The starting design is a 74-residue minibinder that lays its third strand alongside a strand of its target, the bacterial UPF0102 protein A2994_02360 from division Kazan-3B-28, and rests its helix on the neighbouring surface.

Target sequence: MREAALGQSGEIVAGKLLAALGFIILERNFVCPLGEIDIIAERMGVRYFIEVKTRAGLSFGWPGEAVTYDKQRRLRRLADYHIVAARHPGPVDFGVVEVIYRPADRRYQAWLIDHAF

Starting design: MSETIEETLQDFLLKVPNPDGDDEVEVRVTITRHRFKDDPDRPPYYSLDLIQENQPSSLEEFERVMLLALERLR

Backbone model:
């Protein structure tokens, strides 16, 4: 229960941050044989494939752990699959939203790193 | 860590029902752009903060307040 609620809230927060920054959310929880993409959004003709990472705990200076090469490759393959299926001829990009649950500070935070890789 | 310049893009209060009482709880919502001072070519990053204005009585209250605030933001 708690893990599922935290996961759902992370994607909600991520969506709100993206909308405030001018993104239009196209799909949530896109699933295909290659895996899943948390959020697919678009801004100014660029289609973004966005991973949402939810953490409970401590802040680190700049939030943005590097996305591993394996995950980058997976997201690129998923994006390629989606592009063909959706017939999207335009440019693509990748983003990460980190959601941090900080009850000791009475905070729930989301951080967007667009152009993540 | 690189030094950043911060710009507040949004800053407002939400009132949500207290899940454990008859009163309301205020949650401050801020959206901030962070730019790297030492590397202007580096893309900025953005944060959204939901902050419960009063001290929650429990972790469970805080969690419920945050979920209610997120519903109001939908």
């Amino acid at each position: 229960m708690r893990e599922a609620a935290l996961g759902q809230s992370g994607e909600i927060v991520a969506g709100k941050l993206l909308a405030a920054l001018g993104f239009i959310i196209l799909e949530r929880n896109f699933v295909c044989p290659l895996g899943e993409i948390d959020i697919i959004a678009e801004r100014m003709g660029v289609r973004y494939f966005i991973e949402v990472k939810t953490r409970a705990g401590l802040s680190f200076g700049w939030p943005g752990e590097a996305v591993t090469y394996d995950k980058q490759r997976r997201l690129r393959r998923l994006a390629d699959y989606h592009i063909v299926a959706a017939r999207h001829p335009g440019p693509v990009d990748f983003g990460v939203v980190e959601v941090i649950y900080r009850p000791a500070d009475r905070r729930y935070q989301a951080w967007l790193i667009d152009h993540a890789f | 860590m690189s030094e950043t310049i911060e710009e507040t893009l949004q800053d407002f209060l939400l009132k949500v029902p207290n899940p454990d009482g008859d009163d309301e709880v205020e949650v401050r919502v801020t959206i901030t752009r962070h730019r790297f001072k030492d590397d202007p070519d580096r893309p900025p990053y953005y944060s959204l903060d939901l902050i419960q204005e009063n001290q929650p009585s429990s972790l469970e209250e805080f969690e419920r307040v945050m979920l209610l605030a997120l519903e109001r933001l939908r």

Backbone hydrogen bonds pair binder Tyr46, Leu48, Leu50 and Gln52 with target Leu112, Ala110, Tyr108 and Arg106, respectively. At one end of this pairing, binder Tyr45 nestles against target Trp62, Pro63 and Trp111; further along, binder Asp49 forms a salt bridge with target Arg107. The binder's helix runs from target Tyr101 and Pro103, past Tyr108, to the target helix bearing Val13. All structures and outcomes here are computed predictions rather than measurements, and real binding may differ.

Trial 1 makes the replacement S2P, which is predicted to be tolerated, without gain. Ser2, in the binder's N-terminal loop, has no lasting contact with the target, whereas proline reaches target Trp62. That added contact appears to count for little, and the starting design remains the parent, the best design so far on which each trial is built.

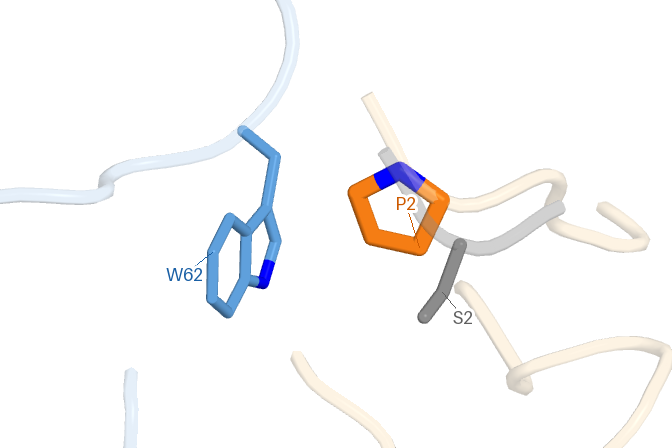
S2P beside target Trp62, with the old side chain in gray, the new one in orange and the target in blue. These views use one predicted model apiece and draw its polar contacts as dashes; some don't hold up in repeat predictions, and the text doesn't count them.

Trial 2 combines R42N and S47Y, and the modelled interface deteriorates. Binder loop position 42 gives up a glancing contact with target Trp62. On the pairing strand, Tyr47 keeps serine's contact with target Trp111 and hydrogen-bonds to target Gln109, but binder Asp49 loses Gln109 and binder His34 loses Trp111. The ring may be displacing its neighbours, although the two replacements are not separated here. Both are dropped.

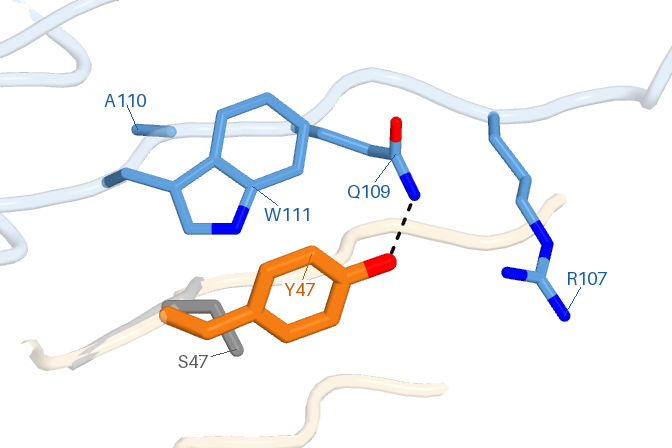
S47Y with target Arg107, Gln109, Ala110 and Trp111.

With M1W, trial 3 scores about level with the parent. The binder's first residue goes from having no steady partner to leaning on target Trp62. A chain end is often mobile, which may be why the contact adds so little. Met1 stays.

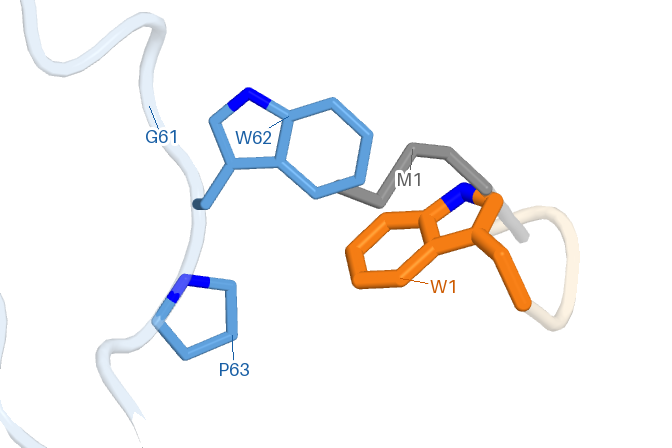
M1W near target Gly61, Trp62 and Pro63.

Trial 4, R42K, leaves the modelled interaction essentially unchanged. Lysine preserves the positive charge in this binder loop but lacks arginine's faint contact with target Trp62, which therefore seems dispensable. The parent is retained.

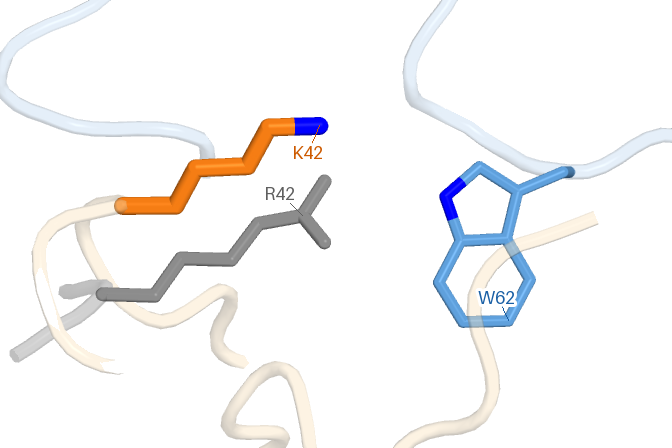
R42K and target Trp62.

Trial 5 pairs L48Y with L67T, and the result is expected to be a weaker binder. On the pairing strand, Tyr48 keeps leucine's backbone bond to target Ala110 and its contact with Leu17, and extends to target Lys16. In the binder's helix, Thr67 loses leucine's marginal contact with target Ser9. A bulky, more polar ring may fit poorly against the target helix, but either replacement could be responsible, and neither is kept.

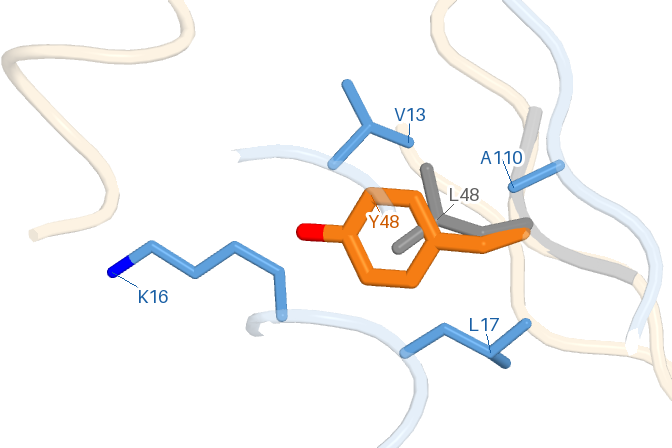
L48Y among target Val13, Lys16, Leu17 and Ala110.

In trial 6, L73I, the modelled interface improves. Near the binder's C terminus, both leucine and isoleucine lie against target Lys16 and make a backbone hydrogen bond to it. Elsewhere, binder Leu50 loses its side-chain contact with target Tyr108. The contacts do not explain the gain. The design with Ile73 becomes the parent.

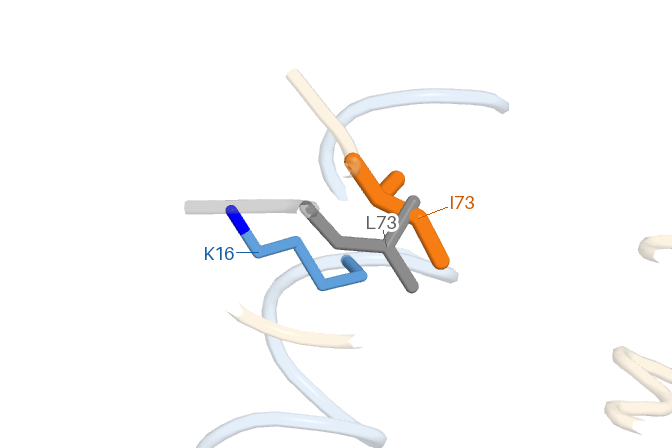
L73I next to target Lys16.

Trial 7 introduces Q52D, which is predicted to be damaging. At the end of the pairing strand, Asp52 keeps the backbone pairing with target Arg106 but loses a further hydrogen bond to that residue, and binder Glu53 loses its own. The salt bridges from binder Asp49 to target Arg107 and from binder Glu63 to target Arg2 also disappear. Aspartate is a poor strand former and may unsettle this segment despite the positive charges nearby. Gln52 stays.

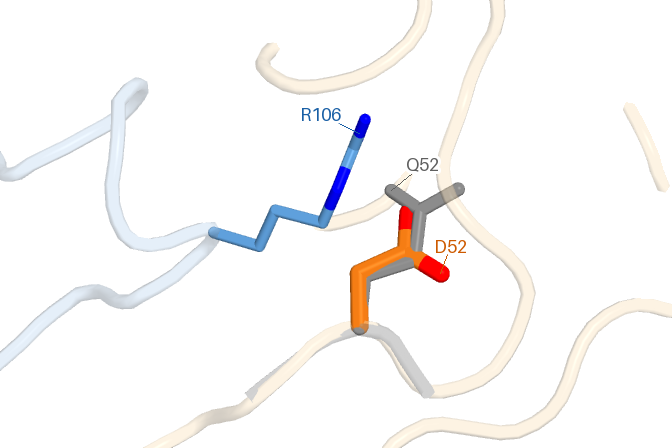
Q52D alongside target Arg106.

I51V, in trial 8, makes no appreciable difference to the modelled interface. Valine lies against target Arg107 just as isoleucine does. Both are branched at the beta carbon and suit a strand, so the extra methyl group seems unimportant. The parent keeps Ile51.

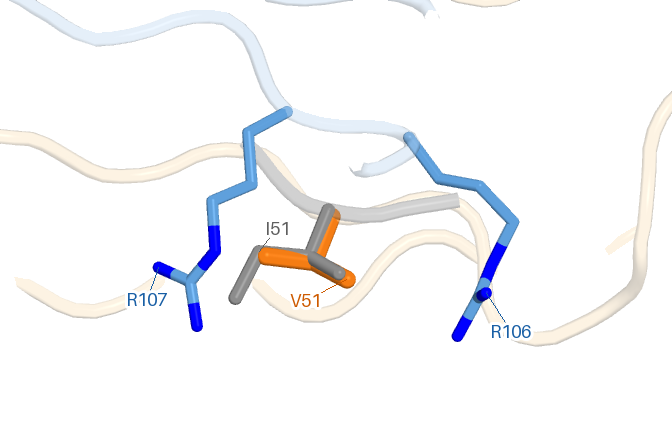
I51V with target Arg106 and Arg107.

Trial 9 brings together Q52L and L70R, and the modelled interaction gets weaker. Leu52 preserves the hydrogen bonds to target Arg106, though binder Glu53 loses its bond there. In the binder's helix, Arg70 still meets target Val13 and Tyr108 but trades Ile12 for Ser9. Placing a charge on this largely nonpolar patch is a plausible cost, though L70R is not tested alone. Both are discarded.

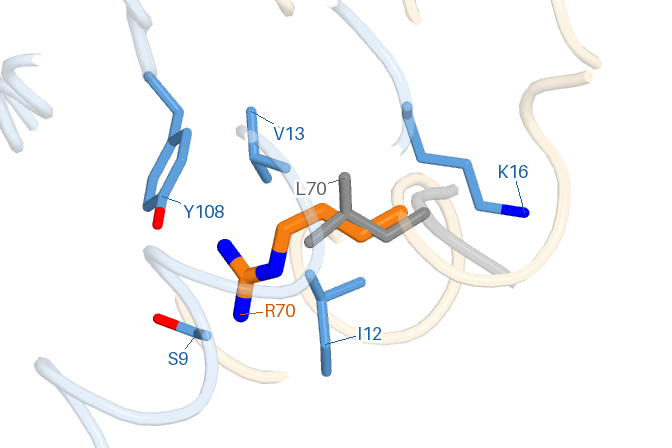
L70R amid target Ser9, Ile12, Val13, Lys16 and Tyr108.

Trial 10 joins S2P to S47R and is expected to give a stronger binder. Pro2 again reaches target Trp62, and Arg47 takes over serine's contact with target Trp111. Meanwhile binder His34 parts from Trp111, and binder Leu70 from target Ile12. Arginine can spread its long chain and flat charged group over an indole ring, which may suit Trp111. Since S2P alone is neutral on the earlier parent, S47R is the likelier contributor, though a joint effect is possible. Both replacements enter the parent.

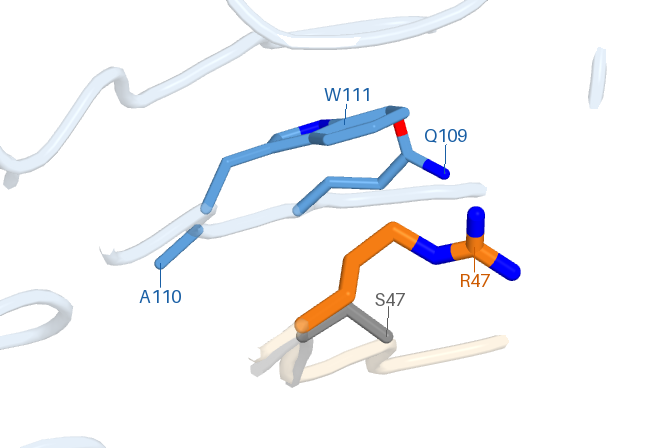
S47R beside target Gln109, Ala110 and Trp111.

Trial 11, I51W, scores below the parent and is set aside. Tryptophan touches target Arg106 as well as Arg107, while at the far end of the strand binder Tyr45 loses target Pro63. Given that valine is tolerated here, a compact, beta-branched side chain may matter more than wider coverage of the arginines.

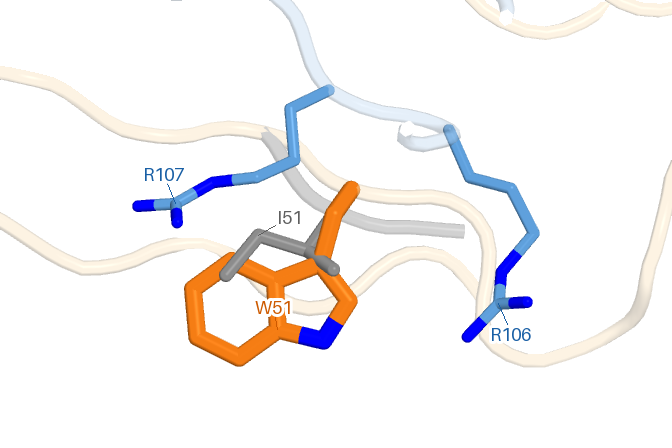
I51W with target Arg106 and Arg107.

In trial 12, Y45L and R74P together are predicted to be tolerated, with no advantage. Leu45 keeps tyrosine's contacts with target Trp62, Pro63 and Trp111 and adds Ile113, suggesting that this hydrophobic patch does not demand an aromatic partner. The binder's terminal residue 74 has no stable contact in either form. The parent is unchanged.

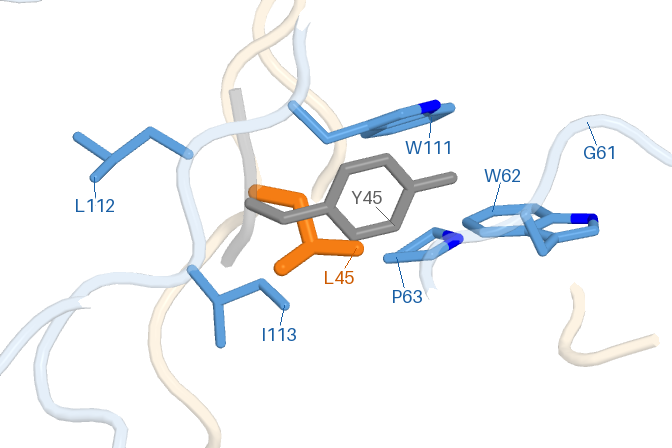
Y45L among target Trp62, Pro63, Trp111, Ile113 and their neighbours.

Trial 13 makes L48F, and the modelled interface deteriorates. Phenylalanine retains the backbone bond to target Ala110 and the contact with Leu17, and also reaches Val13. However, binder Tyr45 loses target Pro63 and binder Glu63 loses target Arg2. Taken with the tyrosine in trial 5, this suggests that the space against the target helix fits leucine better than a ring. Leu48 stays.

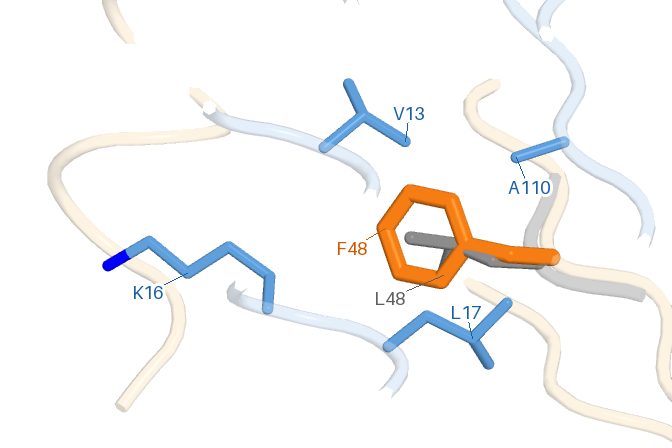
L48F facing target Val13, Lys16, Leu17 and Ala110.

The design in trial 14, with Y45E and I51E, is expected to be a weaker binder. Glu45 hydrogen-bonds to target Trp62 and touches Ile113, but gives up Pro63 and Trp111. Glu51 stays against target Arg107 and gains salt bridges to it and Arg106. These polar gains may not repay the loss of hydrophobic cover at 45 or of a good strand former at 51. The effects cannot be separated, and both replacements are dropped.

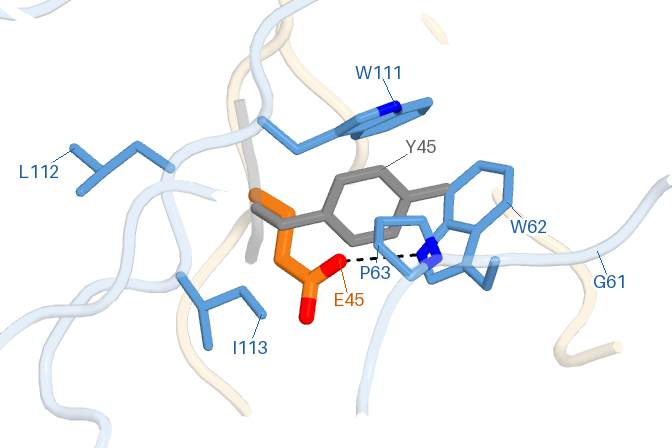
Y45E with target Trp62, Pro63, Trp111, Ile113 and adjacent residues.

Trial 15, N54Q, scores about the same as the parent and is not adopted. Either amide in this binder loop only grazes target Arg106, so the extra length seems to offer little.

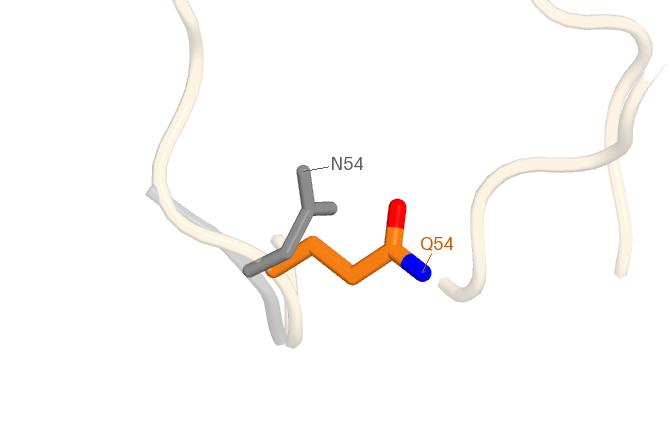
N54Q, with no target residue near enough to be drawn.

With L9N in trial 16, the modelled interaction gets weaker. Leu9, on the binder's first strand, merely brushes target Leu21, and asparagine has no steady target contact. Binder Tyr45 also loses target Pro63, while binder Leu70 regains target Ile12. These small shifts explain little; leucine may instead help hold the binder's own fold together. It is retained.

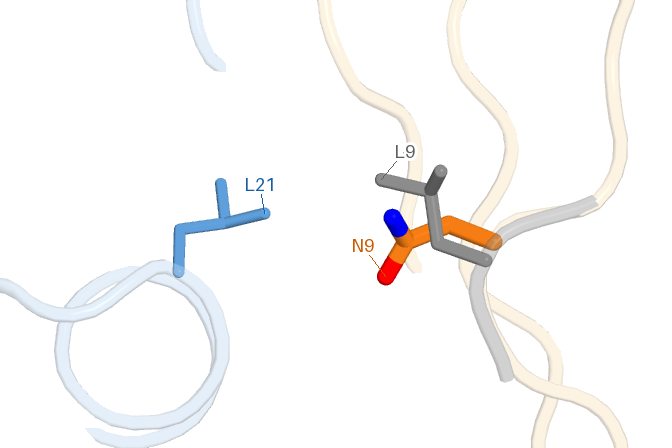
L9N near target Leu21.

The best design overall is the one from trial 10. It carries S2P, S47R and L73I, scores above the starting design and has a confidently predicted interface.

Final design: MPETIEETLQDFLLKVPNPDGDDEVEVRVTITRHRFKDDPDRPPYYRLDLIQENQPSSLEEFERVMLLALERIR

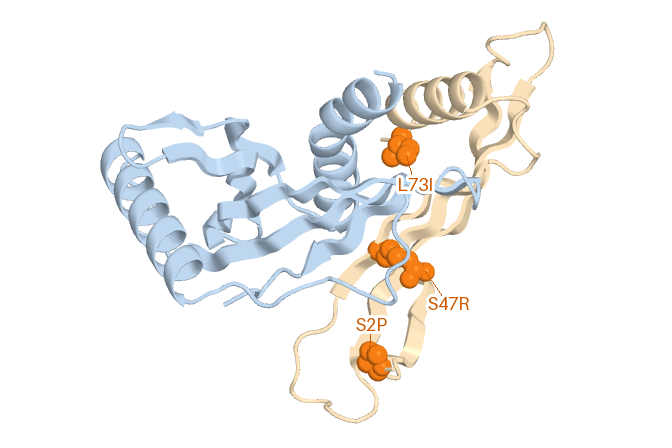
The whole final complex, with the target in pale blue, the binder in pale orange and the side chains that differ from the start as orange spheres.

Against this target, the predictions favor a binder strand that pairs through the backbone of positions 46, 48, 50 and 52 with the target stretch from Arg106 to Leu112. Along that strand they favor a hydrophobic residue, tyrosine or leucine, at 45 for target Trp62, Pro63 and Trp111; probably arginine at 47 for target Trp111; leucine at 48 for target Leu17; and isoleucine or valine at 51 beside target Arg107. Binder Tyr46, Asp49, Phe62 and Met66 also carry the interface, though no alternatives are tested. Towards the binder's C terminus, the preferred design has nonpolar Leu70 against target Val13 and Tyr108, and isoleucine rather than leucine at 73 beside target Lys16.

The predictions disfavor an aromatic ring at binder position 48, tryptophan at 51, aspartate at 52 and asparagine at 9. Glutamate at 45 or 51, tyrosine at 47 and arginine at 70 are also suspect, though each appears only in a paired replacement. Changes at loop positions 1, 42 and 54 bring no predicted gain, and extra contacts or salt bridges do not by themselves improve the modelled interface.